# Shaping a minibinder for a Bradyrhizobium DUF3459 protein

The target is a DUF3459 domain-containing protein from Bradyrhizobium sp. STM 3843, possibly just one domain of it: MLNLYRELIALRRRTPCLTSGDYIPLRARNDLLTYLRVLGRDELVIVLNLVNEPRRWECEGPATCLLSTDRHQQRHALNGPVQLQANEGLIVARRHTSG

The starting design is a 92-residue minibinder: QSPVENLAALANLTQPEEDENGNPVISLFAEPESEDRILFFFENEDGGIEVVVFDRDEDGNFVATPREADAVERYAERARREMRRMRERAAQ

A model of the two together, with the target as the first chain:
């Protein structure tokens, strides 16, 4: 609990995208709230499950889950659908490709 | 800390503090109303403020509960007032 808060503060301090990145709100889909933080080619997706039921998030392309509020999940690679537990939040890193 | 409290920490610590003009930003944040209630505020796609209210149940877990429209609007109006105060301070 307290350790998660300290981990988030530490991550913010060492992650330029979280301190200086642009904020881009995304649409709520399937009861998930998402938004982006973008700095250069670095992109972080923040995904929040605001309901007390599991929800499926469609992760586009290769990514890395940097942090989950569910303390039983370890940092890991993602590609494709992700199952979020009730009230779980994620910080997911992927590269922003020019389009 | 409950899952909702952890989610609140995540929301509050991943938001920008200011926009490109140096104005305070409220995009999503979570605020304890009491030991038994947490409010989540966020801007929707239309620029309005929405509120989700989490109440602690008998087992100690926060659960989102439906609220009357008047109560939701009162919380949203409070958030809008706070946003105005922050913007006024930044303009001085």
């Amino acid at each position: 609990m307290l350790n998660l808060y300290r981990e988030l503060i530490a991550l913010r301090r060492r992650t330029p995208c979280l301190t200086s990145g642009d904020y881009i709100p995304l649409r709520a889909r399937n009861d998930l709230l998402t938004y982006l933080r973008v700095l250069g080619r670095d992109e972080l997706v923040i995904v929040l499950n605001l309901v007390n039921e599991p929800r499926r998030w469609e992760c586009e392309g290769p990514a890395t889950c940097l942090l989950s509020t569910d303390r039983h999940q370890q940092r890991h690679a993602l590609n494709g659908p992700v199952q979020l537990q009730a009230n779980e939040g994620l910080i997911v890193a992927r590269r922003h490709t020019s389009g | 800390q409950s899952p909702v409290e952890n989610l609140a920490a995540l929301a509050n610590l991943t938001q920008p503090e200011e926009d490109e003009n140096g104005n305070p930003v409220i995009s999503l944040f979570a605020e304890p109303e009491s030991e038994d209630r947490i409010l989540f505020f966020f801007e929707n796609e239309d620029g309005g403020i929405e509120v989700v209210v989490f109440d602690r149940d008998e087992d100690g877990n926060f659960v989102a509960t439906p609220r009357e429209a008047d109560a939701v609007e009162r919380y949203a109006e409070r958030a809008r007032r706070e946003m105005r105060r922050m913007r006024e301070r930044a303009a001085q």

The target site combines helical residues (Y5, L8, I9, R12, L18), a largely hydrophobic strand surface (Y23, L33, Y35, R37, I46, L48, I91) and loops (R27, L50, T69, N87). The binder meets it with its first helix, the following loop and its own strands.

Every structure and verdict here reflects how a computer model sees the interface, and none comes from an experiment. Each step alters the template, the best design so far, and is compared with it.

## Step 1: E45D, F62A, A64Y

What follows from shortening a loop acid and altering two strand residues?

Prediction: The set is computed to be unfavorable. Binder E45 rests against target R27, whereas the shorter D45 only grazes target P25 and L26. Position 62 stays marginal, Y64 reaches target V51, and binder L28 loses target L48. Lost reach toward R27 may matter, but it is not tested alone. The template stays.

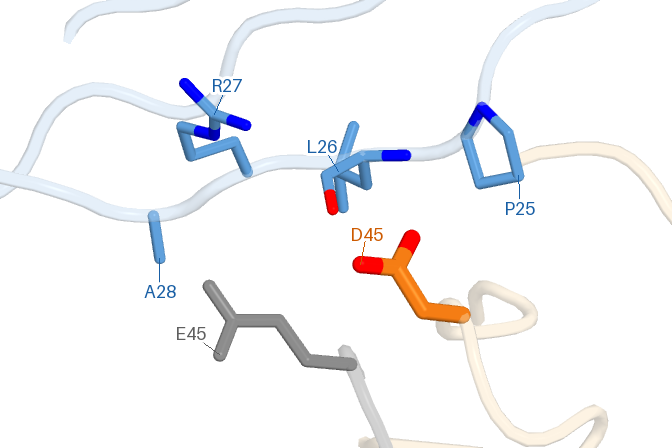
E45D beside target P25, L26 and R27, with the old side chain gray, the new one orange and target residues blue. Dashes in these pictures mark polar contacts in a single prediction; the description keeps to bonds found in a majority of the models.

## Step 2: L7E, L10Q, P16K

Can these binder positions take polar side chains?

Prediction: Together they are expected to reduce affinity sharply, and the model cannot place the binder reliably. In the template, binder L7 lies on target L48, L50 and N87, L10 sits among target L8, L48 and I91, and P16 meets target Y23 and R37. Burying polar groups in place of the leucines probably costs hydration with little in return. The changes are dropped.

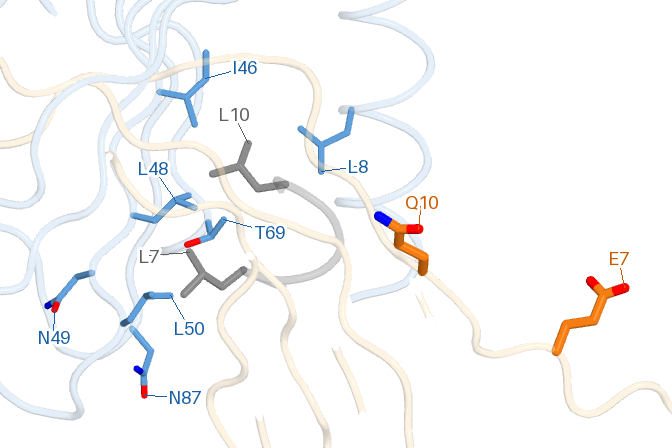
L10Q and L7E, laid onto the earlier pose, near target L8, L48, L50 and N87.

## Step 3: L7A, L10A, L28Q

What if two leucines shrink and a third turns polar?

Prediction: This is predicted to be very harmful, leaving no dependable pose. All three binder leucines touch target L48 in the template. Alanine suits a helix but likely leaves that surface uncovered, and glutamine is a poor match for it. Their separate costs are unknown, and the template stays.

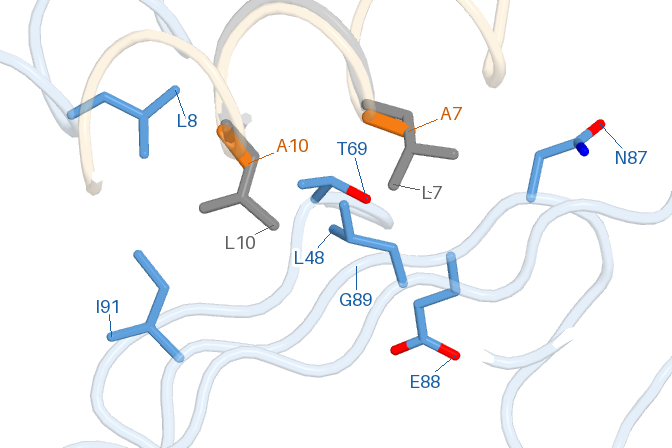
L10A and L7A near target L8, L48, N87 and I91.

## Step 4: Q1H, P16F, S27L

How do a new first residue and two larger hydrophobic side chains fare?

Prediction: The combination is predicted to impair binding severely. Binder F16 leaves target Y23 to lie against R12, with backbone hydrogen bonds to R12 and R37. Binder H1 loses target M1, L27 loses target Y23, and both L10 and L28 come away from target L48. The added bulk may dislodge the helix. Nothing is kept.

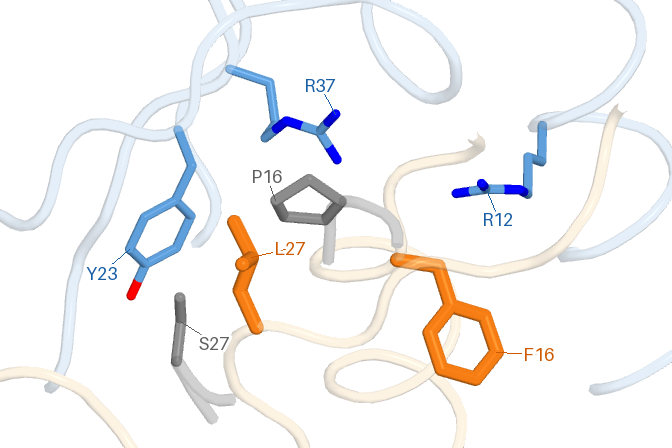
P16F and S27L with target R12, Y23 and R37.

## Step 5: Q1Y, V4T, V63T

What comes of a terminal tyrosine and two valine-to-threonine swaps?

Prediction: Affinity is expected to fall. Binder Y1 keeps the contact with target M1, but T4 only brushes target N87, where valine sat firmly. T63 loses a faint contact with target N52, and binder L28 loses target L48. Threonine has valine's shape with a hydroxyl replacing a methyl, which may loosen the packing. The template stands.

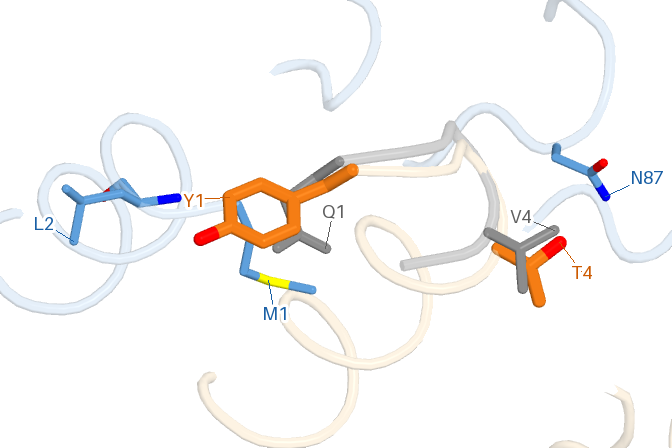
Q1Y and V4T near target M1, L2 and N87.

## Step 6: P16A, L28V, V72S

What happens with three smaller side chains?

Prediction: The trio is predicted to improve binding. Binder A16 keeps target Y23 but no longer lies against R37, which now hydrogen-bonds to the backbone of binder Q15. V28 rests on target Y35 instead of L33 and L48. Position 72 has no lasting target contact either way. Removing proline may let the loop settle, though no single change can take the credit. All three enter the template.

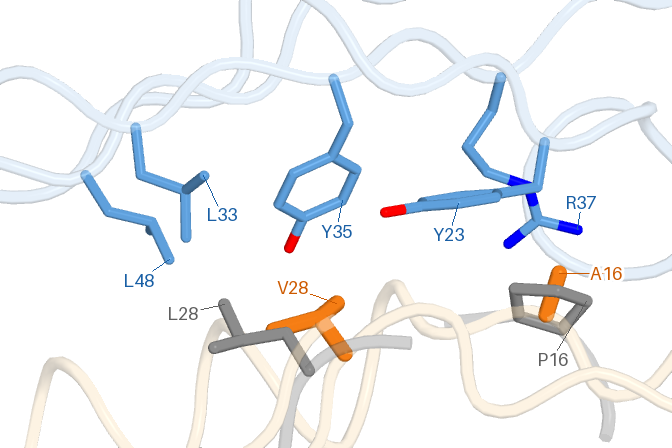
L28V and P16A among target Y23, L33, Y35, R37 and L48.

## Step 7: N23R, N44D, E82R

Do charges away from the main contacts matter?

Prediction: This set is computed to be favorable. Binder positions 23 and 82 make no lasting target contact before or after, and D44 grazes target P25 as N44 did. Binder L10 loses target L90. These contacts do not explain the gain. All three changes are carried forward.

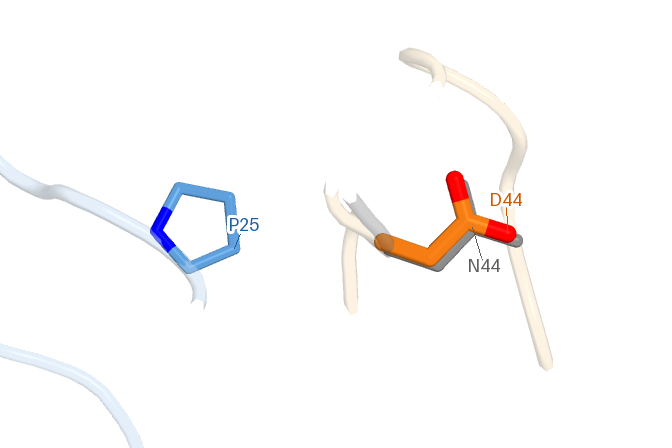
N44D beside target P25.

## Step 8: P3S, L13K, V28R

How does the interface respond to a serine and two positive charges?

Prediction: They are predicted to be highly harmful, and the binder's placement becomes uncertain. In the template, binder P3 only skims target A86 and N87, but L13 covers target Y5, L8 and I9, and V28 covers target Y35. The new charges would face nonpolar surfaces, with target R12 and R37 nearby, a plausible double penalty. The template stays.

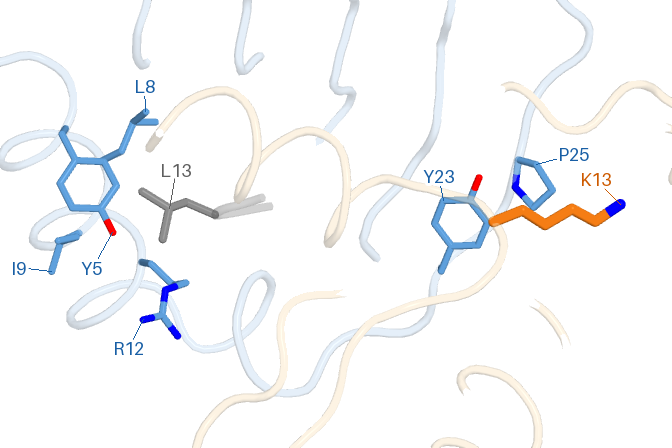
L13K, laid onto the earlier pose, near target Y5, L8, I9 and R12.

## Step 9: L7I

Does the branching of this side chain matter?

Prediction: The change is predicted to be harmless, with no clear gain. Binder I7 keeps target L48 and N87 and adds L50 and E88, while binder F40 settles against target L33, L48 and L50. Similar size and hydrophobicity probably make the isomers interchangeable, and extra contacts need not mean a better design. L7 remains in the template.

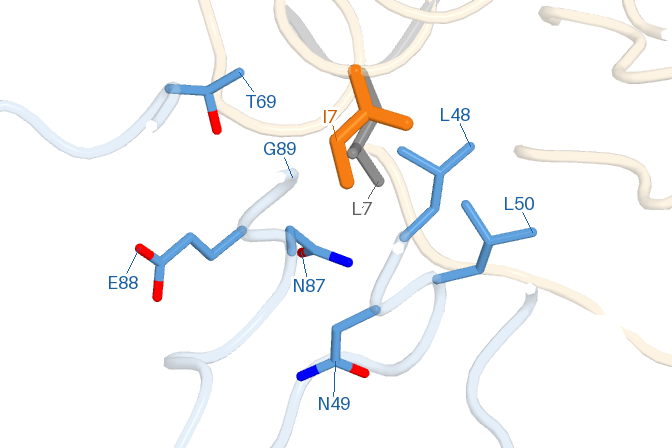
L7I near target L48, L50, N87 and E88.

## Step 10: L10P

What does proline do within the first helix?

Prediction: It is expected to reduce affinity drastically, and no trustworthy pose emerges. Binder L10 nestles among target I46, L48, T69, G89 and I91. Proline lacks both leucine's reach and the backbone NH that a helix uses, so it likely damages packing and fold together. L10 stays.

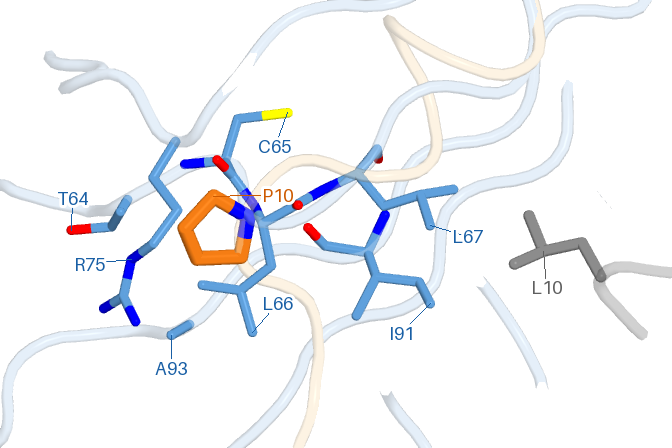
L10P, laid onto the earlier pose, with target L66, L67 and I91.

## Step 11: L7W, L13I, S27G

What follows when one side chain grows, one branches differently and one disappears?

Prediction: The result is computed to be strongly unfavorable. Binder W7 keeps target L48 and N87, adds L50 and hydrogen-bonds to the N87 backbone. I13 trades target I9 for R12. G27 keeps its backbone hydrogen bond to target Y23 but loses the packing, and binder L10 shifts from target L48 to L90. The large indole may push the helix aside, though the other changes could contribute. None is kept.

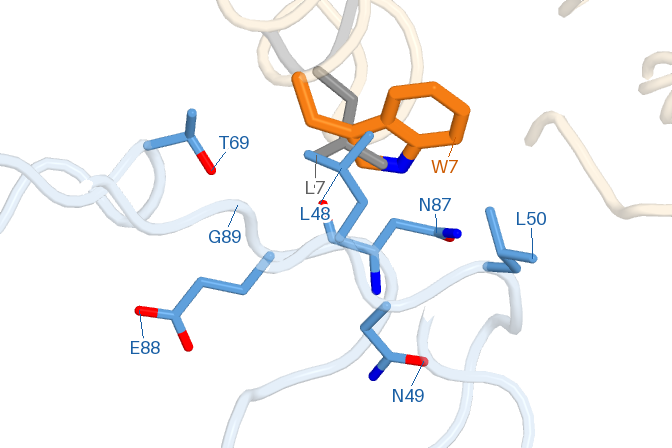
L7W near target L48, L50 and N87.

## Step 12: A16W

How does a large aromatic fare in this loop?

Prediction: Binding is predicted to be impaired. In the current template, binder A16 only lightly meets target G21, Y23 and R37, while W16 presses against Y23 and R37. Despite that closer contact, the bulk may strain the loop, consistent with the phenylalanine-containing variant of step 4. A16 stays.

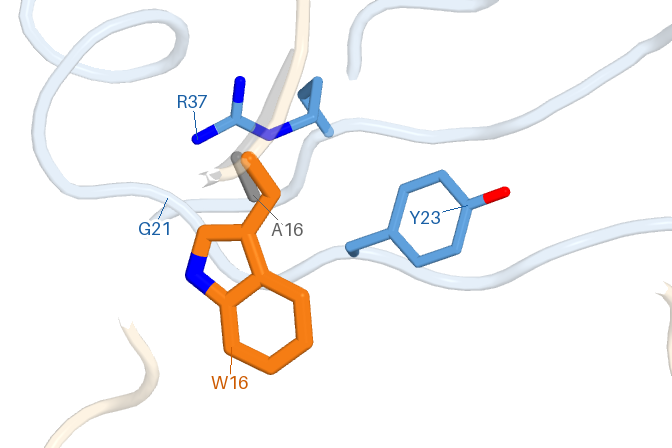
A16W beside target G21, Y23 and R37.

## Step 13: L13W

How does the same aromatic fare on the helix?

Prediction: This change is predicted to be helpful. Binder W13 gives up target Y5, keeps L8 and I9, and adds packing and a backbone hydrogen bond with R12. Binder Q15 also gains a backbone hydrogen bond to R12. The broad indole plausibly suits a patch combining aliphatic side chains with an arginine. As the only change, it earns the credit and joins the template.

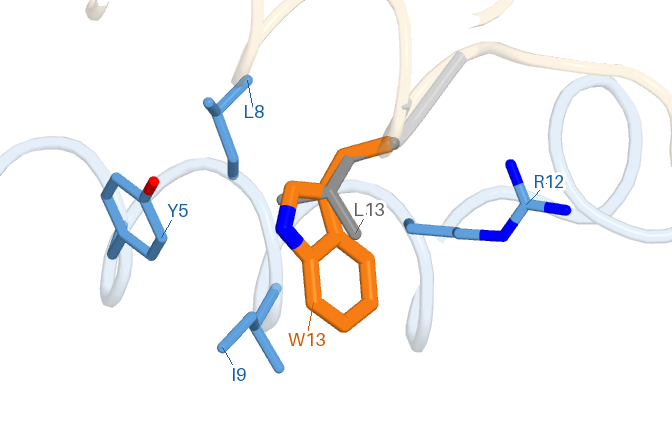
L13W against target Y5, L8, I9 and R12.

## Step 14: W13L, V28L, D44N

What if three positions return to their starting residues?

Prediction: A large drop in affinity is expected. Binder L13 regains target Y5 but no longer lies against R12, and binder Q15 loses its hydrogen bond to that arginine. L28 adds target L48 to Y35, and N44 drifts from target P25. Step 13 suggests that removing the tryptophan accounts for some of the loss. The template stays.

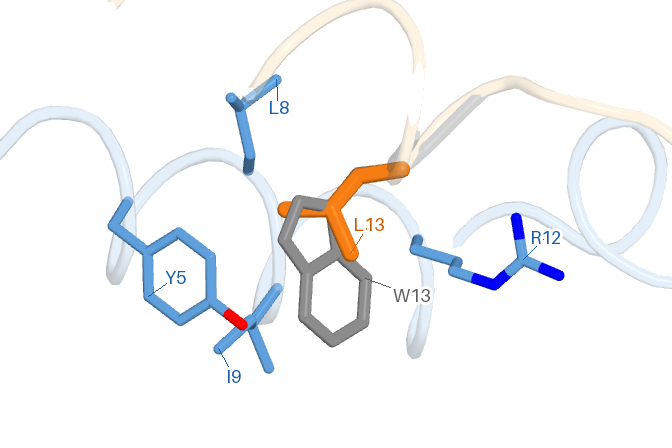
W13L near target Y5, L8, I9 and R12.

## Step 15: F42K

Can lysine stand in for a strand phenylalanine?

Prediction: The swap is computed to be very unfavorable. Binder F42 rests on target L33, whereas K42 finds no stable partner. Binder S27 and E43 lose their backbone hydrogen bonds to target Y23, and binder L10 loses target L48, although V28 gains Y23. The ring probably holds this whole edge in position. F42 stays.

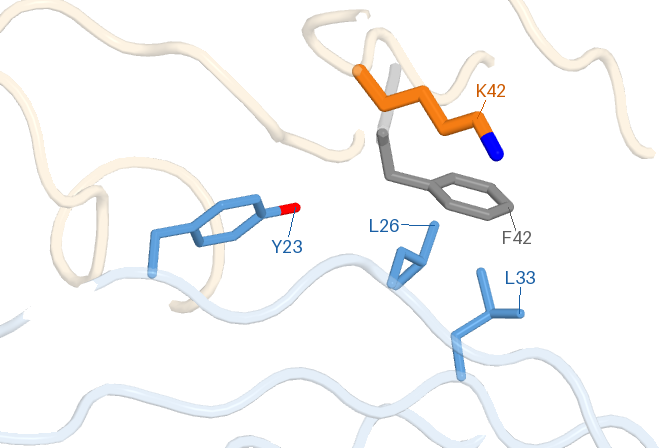
F42K near target Y23, L26 and L33.

## Step 16: T14I, F40Y, D44E

What comes of removing one hydroxyl, adding another and lengthening an acid?

Prediction: These changes are predicted to impair binding greatly, with no reliable pose. Binder T14 sits against target L18, I46 and I91, hydrogen-bonds to Y35 and makes a backbone hydrogen bond with R37. Isoleucine is larger and has no hydroxyl for Y35. Binder F40 and D44 only graze target L48 and P25, respectively, so T14I is the likeliest cause, though it is not isolated. The template stays.

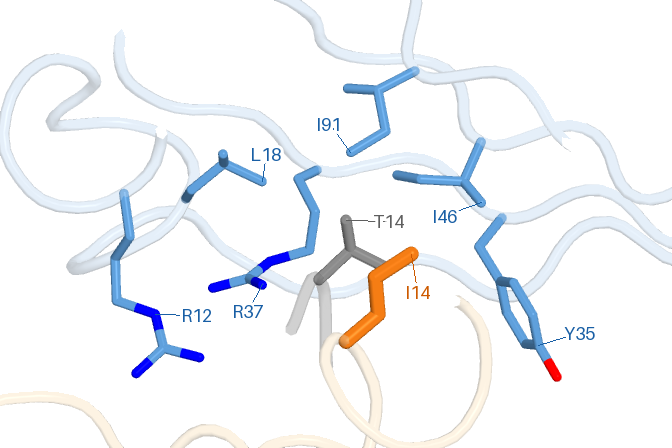
T14I among target L18, Y35, R37, I46 and I91.

## The resulting design

The best design is the template from step 13, carrying L13W, P16A, N23R, L28V, N44D, V72S and E82R. Its modelled interface is confident, and it is predicted to bind far better than the start.

Final sequence: QSPVENLAALANWTQAEEDENGRPVISVFAEPESEDRILFFFEDEDGGIEVVVFDRDEDGNFVATPREADASERYAERARRRMRRMRERAAQ

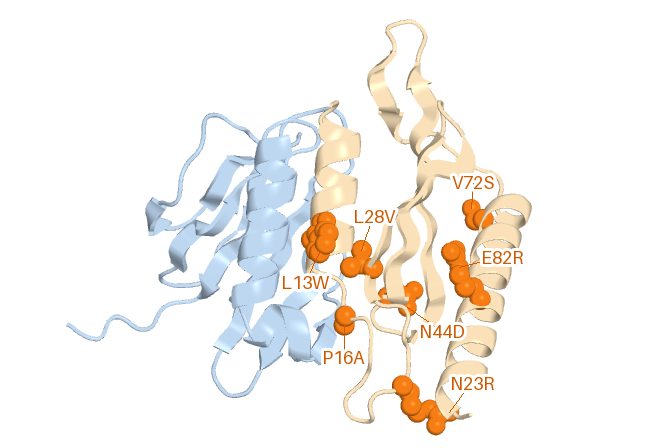
The whole final complex, with the target pale blue, the binder pale orange and side chains that differ from the start as orange spheres.

## What this target wants

The predictions favor a binder helix with leucine or isoleucine at 7 against target L48 and N87, leucine at 10 against L48 and I91, and tryptophan at 13 across L8, I9 and R12. Threonine at 14 appears to suit its place, combining compact packing with a hydrogen bond to target Y35.

Beyond the helix, they favor a small residue at 16 and phenylalanine at 42 over target L33. The best design also has V28 on target Y35, backbone hydrogen bonds from S27 and E43 to target Y23, and a salt bridge from E45 to target R27, although none is tested alone.

The clearest things to avoid are proline at 10, tryptophan at 16 and lysine at 42. Combined changes also argue against polar or tiny residues at 7 and 10, and positive charges at 13 and 28. Extra bulk is favored only where it seems to fit without disturbing the neighboring contacts.